# Designing an antibody Fv against a peptidyl-prolyl cis-trans isomerase

The target is a peptidyl-prolyl cis-trans isomerase from Methylococcales.

Target sequence: MKLTQKLTSFLKILFLGITMSSSANATTADENKTAGATFLAENGKKTGIVTTASGLQYEVLTQGKGAKHPSATDSVEVNYAGTTLDGKEFDSSYKRGESISFPLNGVIKGWTEGVQLMTEGAKYRFYIPSELAYGERGAGPDIAANAALIFDVELIKIK

Starting Fv, numbered sequentially along each chain: VH: QVQLVQSGAEVKKPGASVKVSCKASGYTFTKHFIHWVRQAPGQRLEWMGWINPSDGVTRYSQKFQDRVTITRDTSTTTAYMELSSLRSEDTAVYYCALLAFNDIGEVPVIWGQGTMVTVSS VL: DIVMTQSPDSLAVSLGERATINCKSSQSLFSPLLGVNRLAWYQQKPGQPPNLLIYWGSTRASGVPDRFSGSGSGTDFTLTISSLQAEDVAVYYCHQFHDGSYTFGGGTKVEIK

Backbone model:
Amino acid sequence: MKLTQKLTSFLKILFLGITMSSSANATTADENKTAGATFLAENGKKTGIVTTASGLQYEVLTQGKGAKHPSATDSVEVNYAGTTLDGKEFDSSYKRGESISFPLNGVIKGWTEGVQLMTEGAKYRFYIPSELAYGERGAGPDIAANAALIFDVELIKIK
Amino acid sequence: QVQLVQSGAEVKKPGASVKVSCKASGYTFTKHFIHWVRQAPGQRLEWMGWINPSDGVTRYSQKFQDRVTITRDTSTTTAYMELSSLRSEDTAVYYCALLAFNDIGEVPVIWGQGTMVTVSS
Amino acid sequence: DIVMTQSPDSLAVSLGERATINCKSSQSLFSPLLGVNRLAWYQQKPGQPPNLLIYWGSTRASGVPDRFSGSGSGTDFTLTISSLQAEDVAVYYCHQFHDGSYTFGGGTKVEIK
Repeated sequence: MKLTQKLTSFLKILFLGITMSSSANATTADENKTAGATFLAENGKKTGIVTTASGLQYEVLTQGKGAKHPSATDSVEVNYAGTTLDGKEFDSSYKRGESISFPLNGVIKGWTEGVQLMTEGAKYRFYIPSELAYGERGAGPDIAANAALIFDVELIKIK
Repeated sequence: QVQLVQSGAEVKKPGASVKVSCKASGYTFTKHFIHWVRQAPGQRLEWMGWINPSDGVTRYSQKFQDRVTITRDTSTTTAYMELSSLRSEDTAVYYCALLAFNDIGEVPVIWGQGTMVTVSS
Repeated sequence: DIVMTQSPDSLAVSLGERATINCKSSQSLFSPLLGVNRLAWYQQKPGQPPNLLIYWGSTRASGVPDRFSGSGSGTDFTLTISSLQAEDVAVYYCHQFHDGSYTFGGGTKVEIK
């Protein structure tokens, strides 16, 4: 079964016996990839932005305490807010009034790498290339194919 | 181990207020939100609101926001729900609950025993 | 607040047969971060508080029999009881915890036919 009937059925494409849906999605995905690469290239030049070997970028908003970092196999408790590059927030634990806990190796690659850089009490802003996020598939209605993402992450506790 | 123990049944007249208590034990009181949920006889569950015990921040459902006040006392590890301007349709069992679904590997979902509030003329 | 709509309101099923309960939300409950849906199912028997069956759309709570399963994604969810037992007579509620409003569906009463 095709599990992904693309959102192409929501595109108002008029055609004469020809579907344009797949072509429009591929074009939009290519545009998102280019927009993400352009953004990250410019963002990486800014003072205070660190680029890791994977291409993940981050900024320290609040220093944490101590020297202990979570490992990929630890569970962590965080608050977070995620936005697309245009500033639209697609998820926030702050709006729910409740932190979350999860095994760090069970999330997108950018989080798995990035949160390991933090200590308890830290707050980082991550700028995540789509390859370290949801890639070509995107995620649900809010995260398009090849979207780069911005996450603020506050590490509350290493479990 | 983890327990939420509520105050006893109440009978009220229309126009009065009721304040139900919820004593928490067996965990760190400030770690989890306390929710209030009611159920009129034969009716659906209705979420009323929550409180974060660490800072006292609340959120109320749109239906109840004008009449409900949720508070807590960290020294006694007790949450309170007060519903004002009571009507006969407020006759219900009122529950406090932990609804901590976002903790992976631990999901403390615990309900109090319920408090029957009867509003009659 | 996210509106949760259950169907049917009541359901009569013969012992050993399949019971299916549907729940629809007014918004997507999908968490991209966790890869799960922020939806739970409760069972409630007369005179008792609700008892958690399923959370994150499809994860069975500890101690819940295998005949209970949750499925669906986004806005459309299903609770299935694969072989109804006498002790399964109850009201079942879907419940969302996606947007901080923690609302419930209207409930589905399940009875033995």

Every structure and binding outcome here comes from computational prediction, and none from experiment.

## Mutant 1: heavy-chain R59E

Does heavy-chain R59E favour binding or disfavour it?

It is predicted to disfavour it. Heavy-chain R59, in CDR-H2, only grazes target K95. The mutant cannot be placed reliably on the target, so contacts cannot explain the loss. The starting design remains the parent sequence, the best so far.

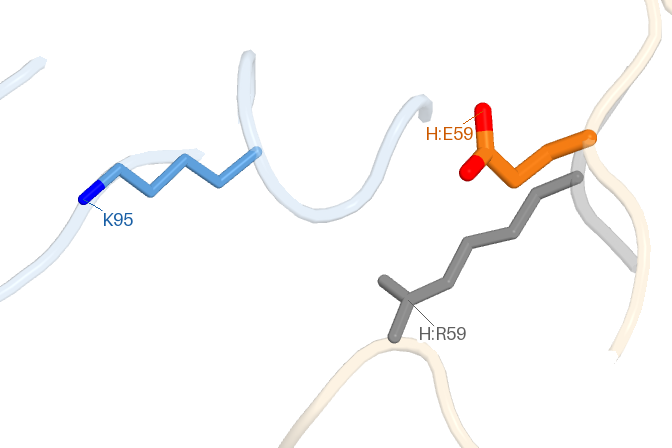
Heavy-chain R59E near target K95, overlaid on the parent's pose, with the old side chain gray, the new one orange and target residues blue. Throughout, dashed lines are the polar contacts of just the one model drawn; a bond that most other predictions lack is treated as absent in the text.

## Mutant 2: light-chain H98F

What does light-chain H98F do to binding?

It strengthens predicted binding and is carried forward. In CDR-L3, histidine brushes target R96, while phenylalanine also lightly reaches F90 and D91. Light-chain F30 gains packing on target A139 and G140, and light-chain S31 a hydrogen bond to target D91, though light-chain R38 loses its bond to target Y80. The larger, nonpolar ring may help seat CDR-L1.

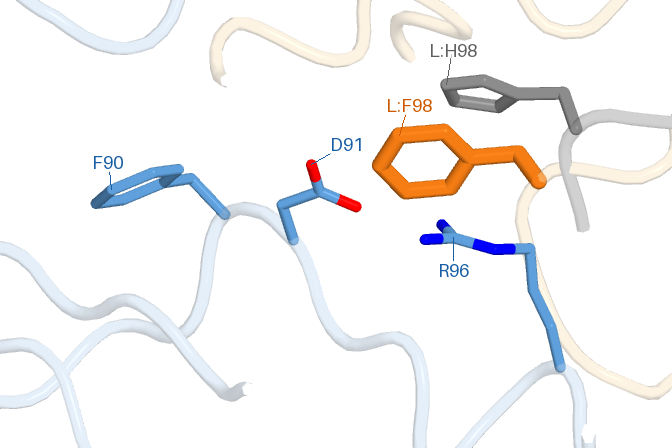
Light-chain H98F with target F90, D91 and R96.

## Mutant 3: heavy-chain F33N

How does heavy-chain F33N change affinity for the target?

It is predicted to raise it greatly, and joins the parent sequence. Phenylalanine in CDR-H1 rests against target G97. Asparagine instead hydrogen-bonds to that glycine's backbone, while heavy-chain W50 takes up the packing. Glycine leaves its backbone accessible, which plausibly suits a small polar partner.

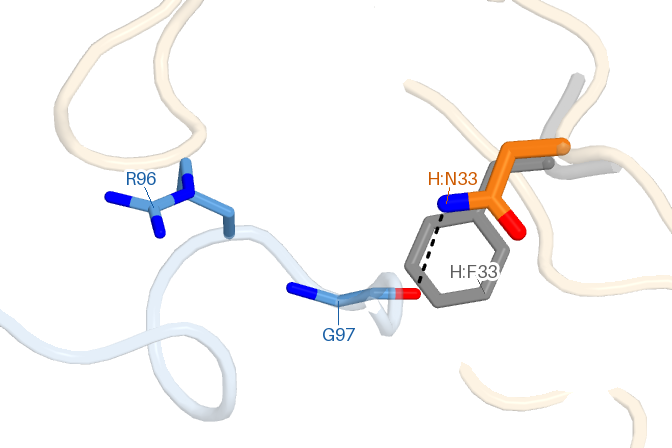
Heavy-chain F33N with target R96 and G97.

## Mutant 4: light-chain R38F

What effect does light-chain R38F have on affinity?

Computed affinity decreases, so arginine stays. This CDR-L1 residue lies against target R96 despite their shared positive charge. Phenylalanine keeps the contact without the repulsion, but light-chain S28, F30 and P32 lose their packing on target P141, A139 and D91, respectively. Those losses may outweigh the electrostatic relief.

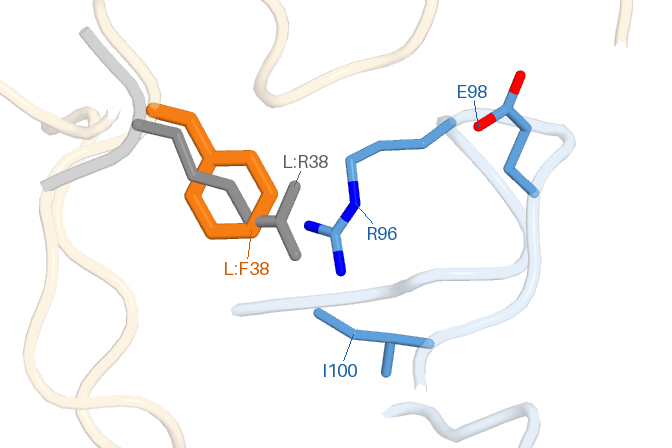
Light-chain R38F with target R96, E98 and I100.

## Mutant 5: heavy-chain V57D

Does heavy-chain V57D leave the target bound more firmly than the parent sequence does?

No, less firmly in the prediction, and valine is retained. Neither residue at this CDR-H2 position makes lasting contact with the target. Heavy-chain W50 even gains a hydrogen bond to the backbone of target R96, so the contacts leave the decline unexplained.

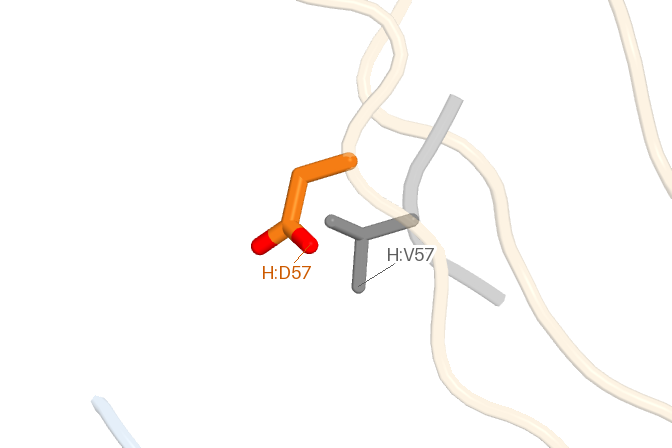
Heavy-chain V57D, with no target residue close enough to draw.

## Mutant 6: light-chain L34V

Does the light-chain L34V mutant show enhanced affinity over the parent sequence?

No, modelled affinity is diminished, and leucine stays. From CDR-L1, leucine spans target I100 and F102, whereas valine keeps only F102. Although heavy-chain N33 gains contact with target E98, the shorter side chain seems to cover this hydrophobic patch too poorly.

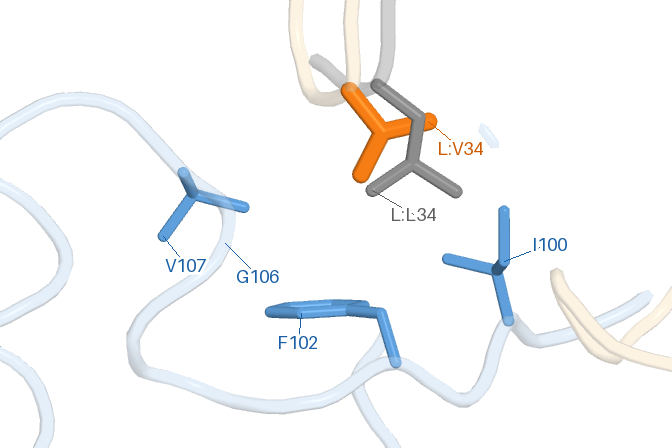
Light-chain L34V with target I100, F102, G106 and V107.

## Mutant 7: light-chain G100K

Is binding favoured or disfavoured by light-chain G100K?

It is strongly disfavoured in the prediction, so glycine remains. In CDR-L3, glycine skims target K95 and R96. Lysine presses against both and adds a backbone-to-backbone hydrogen bond with K95. However, heavy-chain N102 loses its bond to target S99, and light-chain S28 and L34 lose target P141 and F102, respectively. The added bulk may shift the wider interface.

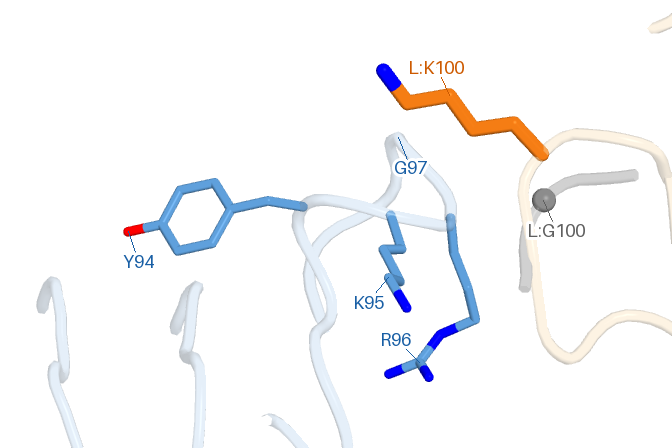
Light-chain G100K with target Y94, K95, R96 and G97.

## Mutant 8: light-chain F98L

What happens to binding with light-chain F98L?

Predicted binding weakens sharply, and the parent sequence stands. Both residues hydrogen-bond to target R96 through their own backbone, but only phenylalanine lies against target D91. New contacts between heavy-chain W50 and target R96 do not compensate. Hydrophobicity alone appears insufficient here, and the ring's shape may matter.

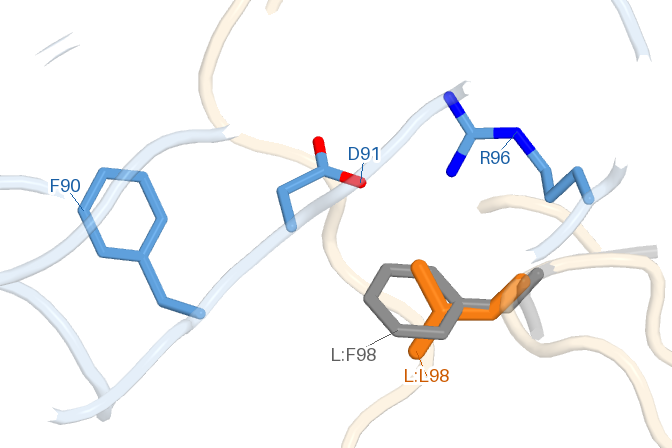
Light-chain F98L with target F90, D91 and R96.

## Mutant 9: light-chain S31R

How does light-chain S31R alter affinity for the target?

It is expected to lower it greatly, so serine is kept. This CDR-L1 serine hydrogen-bonds to target Y80 and D91. Arginine forms a salt bridge with D91, but gives up Y80 and approaches the positive target R96. Light-chain S28 and F30 also lose their hold on target residues 139 to 141, suggesting that arginine is too large for the site.

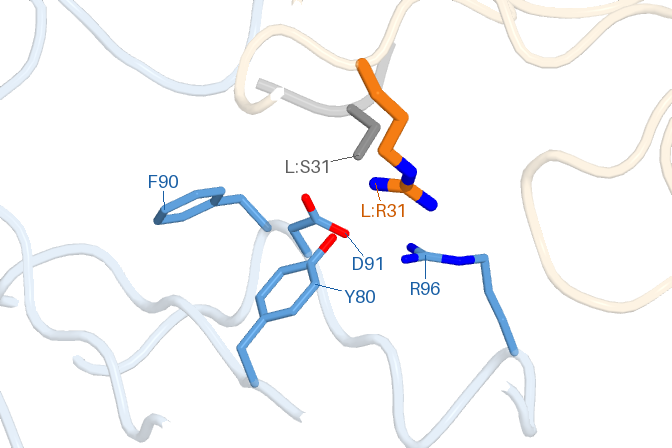
Light-chain S31R with target Y80, F90, D91 and R96.

## Mutant 10: heavy-chain N102Y

What is the effect of heavy-chain N102Y on affinity?

Computed affinity decreases steeply, and the replacement is dropped. Asparagine in CDR-H3 hydrogen-bonds to target E98 and the S99 backbone while touching I100. Tyrosine keeps I100 but bonds to target R96 and S101 instead. Light-chain F98 loses its own bond to R96, and light-chain P32 and L33 lose some packing, so the bulky ring may disturb the light chain's fit.

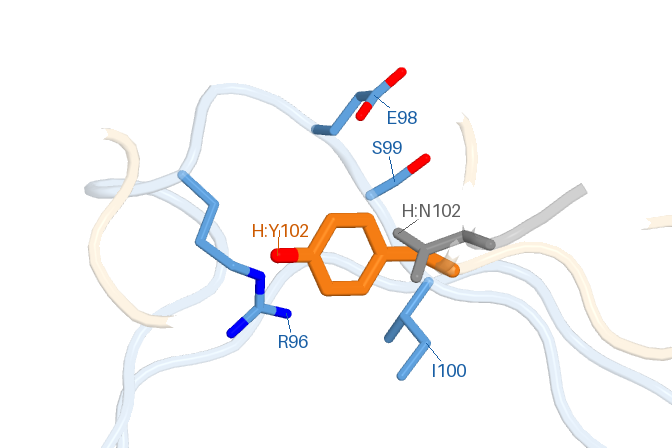
Heavy-chain N102Y with target R96, E98, S99 and I100.

## Mutant 11: light-chain L33Q

Is the target held more firmly with light-chain L33Q than with the parent sequence?

No, it is modelled as held far less firmly, and leucine remains. This CDR-L1 leucine nestles among target Y80, F102, V107 and W111. Glutamine keeps Y80 and W111 and reaches target F151, but loses F102 and V107. Burying a polar amide in this hydrophobic pocket is probably costly.

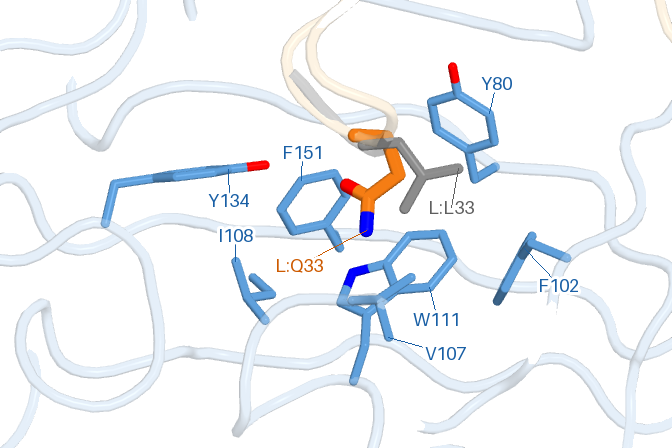
Light-chain L33Q with target residues including Y80, F102, V107, W111 and F151.

## Mutant 12: light-chain G35E

Does light-chain G35E enhance affinity over the parent sequence?

Yes, predicted affinity is enhanced, and this mutant becomes the parent sequence. Glycine at this CDR-L1 position has no stable target contact, whereas glutamate forms a salt bridge with target R137. Heavy-chain W50 also gains a hydrogen bond to the backbone of target R96. The new charge pair likely helps by extending the interface without displacing existing contacts.

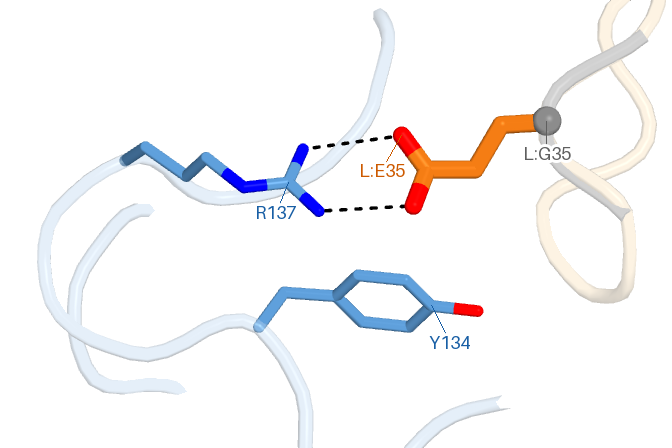
Light-chain G35E with target Y134 and R137.

## Mutant 13: light-chain R38F

With light-chain E35 in place, does light-chain R38F favour binding or disfavour it?

It again disfavours predicted binding and is discarded. Phenylalanine still meets target R96 without arginine's like charge, but light-chain P32 again loses target D91. Hydrogen bonds from light-chain S31 to target Y80 and from heavy-chain W50 to target R96 also disappear. In both backgrounds, arginine may help position CDR-L1.

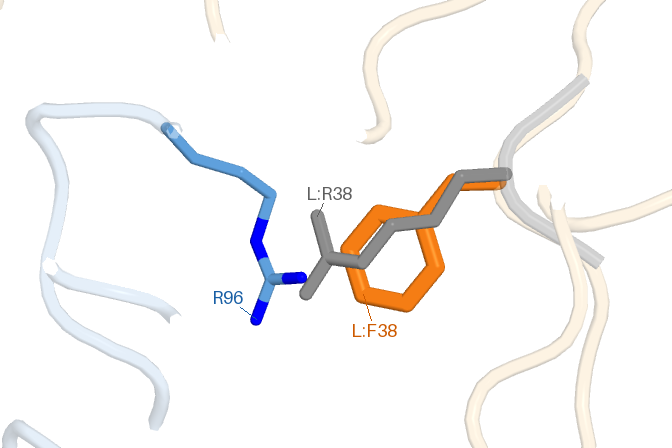
Light-chain R38F beside target R96, with the parent overlaid on the mutant's pose.

## Mutant 14: light-chain L33R

What does light-chain L33R do to binding?

It greatly weakens modelled binding, so leucine stays. Arginine retains target Y80, F102 and W111 and trades V107 for I100. Light-chain L34 loses target F102, and heavy-chain W50 and N102 each lose a hydrogen bond to the target backbone. As with glutamine, the pocket seems to tolerate a polar group poorly.

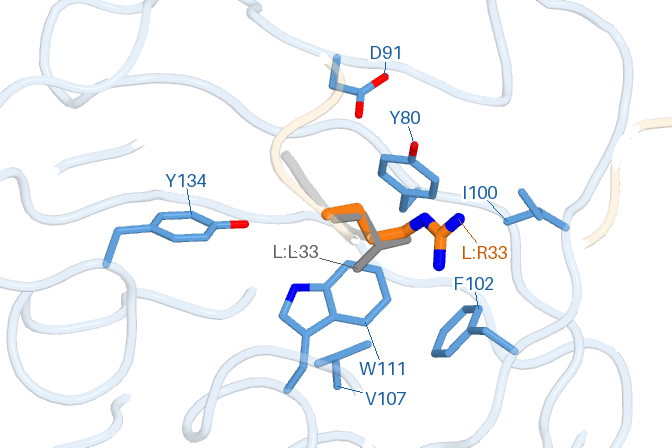
Light-chain L33R with target residues including Y80, I100, F102, V107 and W111.

## Mutant 15: light-chain F98N

How does light-chain F98N change affinity for the target?

It is predicted to lower it, and phenylalanine is retained. Asparagine only grazes target K95 and R96, giving up both the D91 packing and the backbone bond to R96. Light-chain Y102 also loses its packing on R96, though heavy-chain D103 gains a salt bridge with target K159. Like leucine, asparagine seems unable to stand in for the phenyl ring.

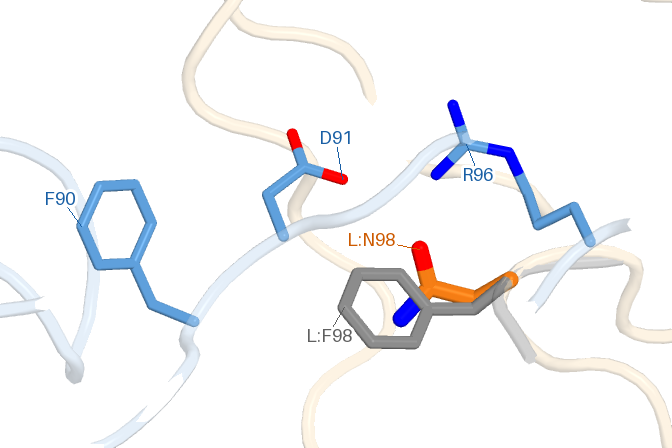
Light-chain F98N with target F90, D91 and R96.

## Mutant 16: heavy-chain D55N

What effect does heavy-chain D55N have on affinity?

It has no discernible effect on computed affinity, and the parent sequence is unchanged. Neither residue at this CDR-H2 position consistently touches the target, which may be why removing the charge matters so little.

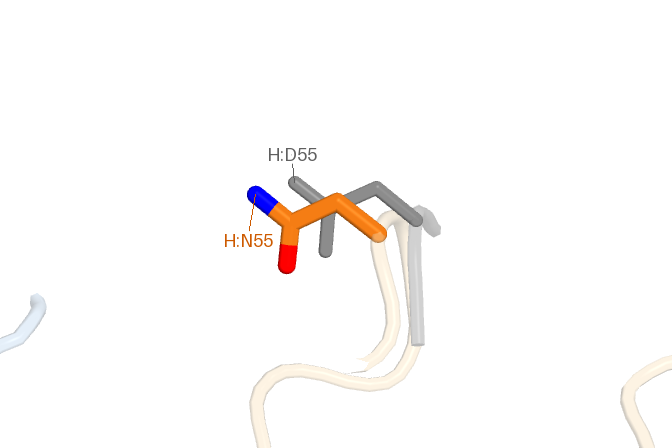
Heavy-chain D55N, with no target residue near enough to show.

## Mutant 17: light-chain F30L

Does light-chain F30L leave the target bound more firmly than the parent sequence does?

No, much less firmly in the prediction, so phenylalanine stays. Its ring, in CDR-L1, lies against target A139 and G140, which leucine scarcely reaches. A broad, flat face probably suits a loop with so little side chain to grip.

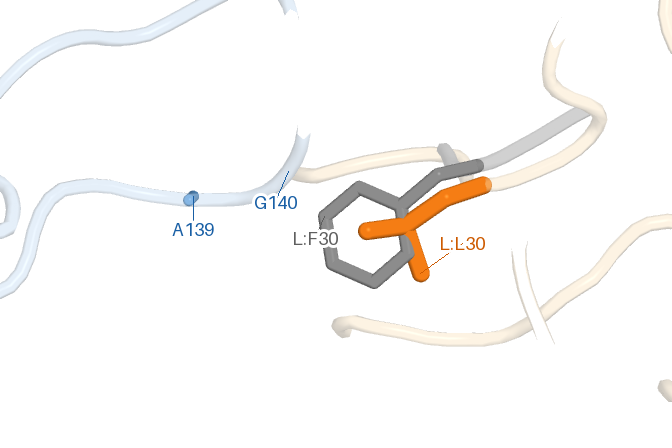
Light-chain F30L with target A139 and G140.

## What this target wants from a binder

The best design is mutant 12, which combines heavy-chain F33N with light-chain G35E and H98F. It is predicted to bind far better than the starting design, with a confidently modelled interface.

Final sequence: VH: QVQLVQSGAEVKKPGASVKVSCKASGYTFTKHNIHWVRQAPGQRLEWMGWINPSDGVTRYSQKFQDRVTITRDTSTTTAYMELSSLRSEDTAVYYCALLAFNDIGEVPVIWGQGTMVTVSS VL: DIVMTQSPDSLAVSLGERATINCKSSQSLFSPLLEVNRLAWYQQKPGQPPNLLIYWGSTRASGVPDRFSGSGSGTDFTLTISSLQAEDVAVYYCHQFFDGSYTFGGGTKVEIK

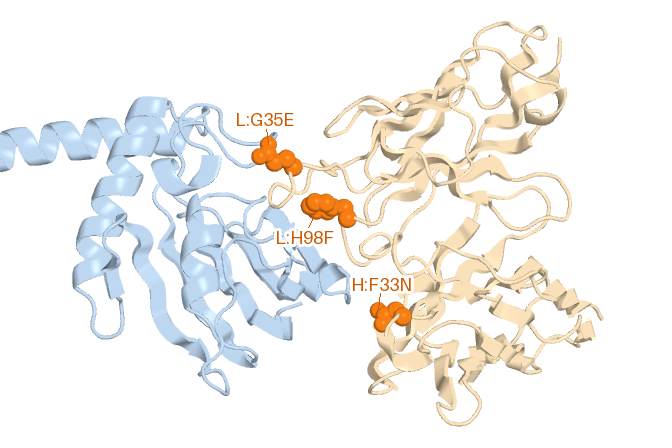
The final complex, with the target pale blue, the binder pale orange and side chains that differ from the start as orange spheres.

The predictions favour an interface built largely on light-chain CDR-L1. There, L33 and L34 supply leucines for the hydrophobic site around target F102, and F30 lays an aromatic ring on target A139 and G140. Light-chain S31 offers a small hydroxyl to target Y80 and D91, and light-chain E35 a negative charge to target R137.

Around target residues 96 to 100, they favour phenylalanine at light-chain 98 and compact asparagines at heavy-chain 33 and 102, where the amides hydrogen-bond to the target backbone.

They argue against polar or charged residues at light-chain 33, smaller ones at light-chain 30, 34 and 98, and bulky ones at light-chain 31 and 100 or heavy-chain 102. Acidic replacements at heavy-chain 57 and 59 also fare worse, as does phenylalanine in place of light-chain R38. Adding a contact or removing a repulsion tends to improve predicted binding only when the rest of the interface stays largely intact.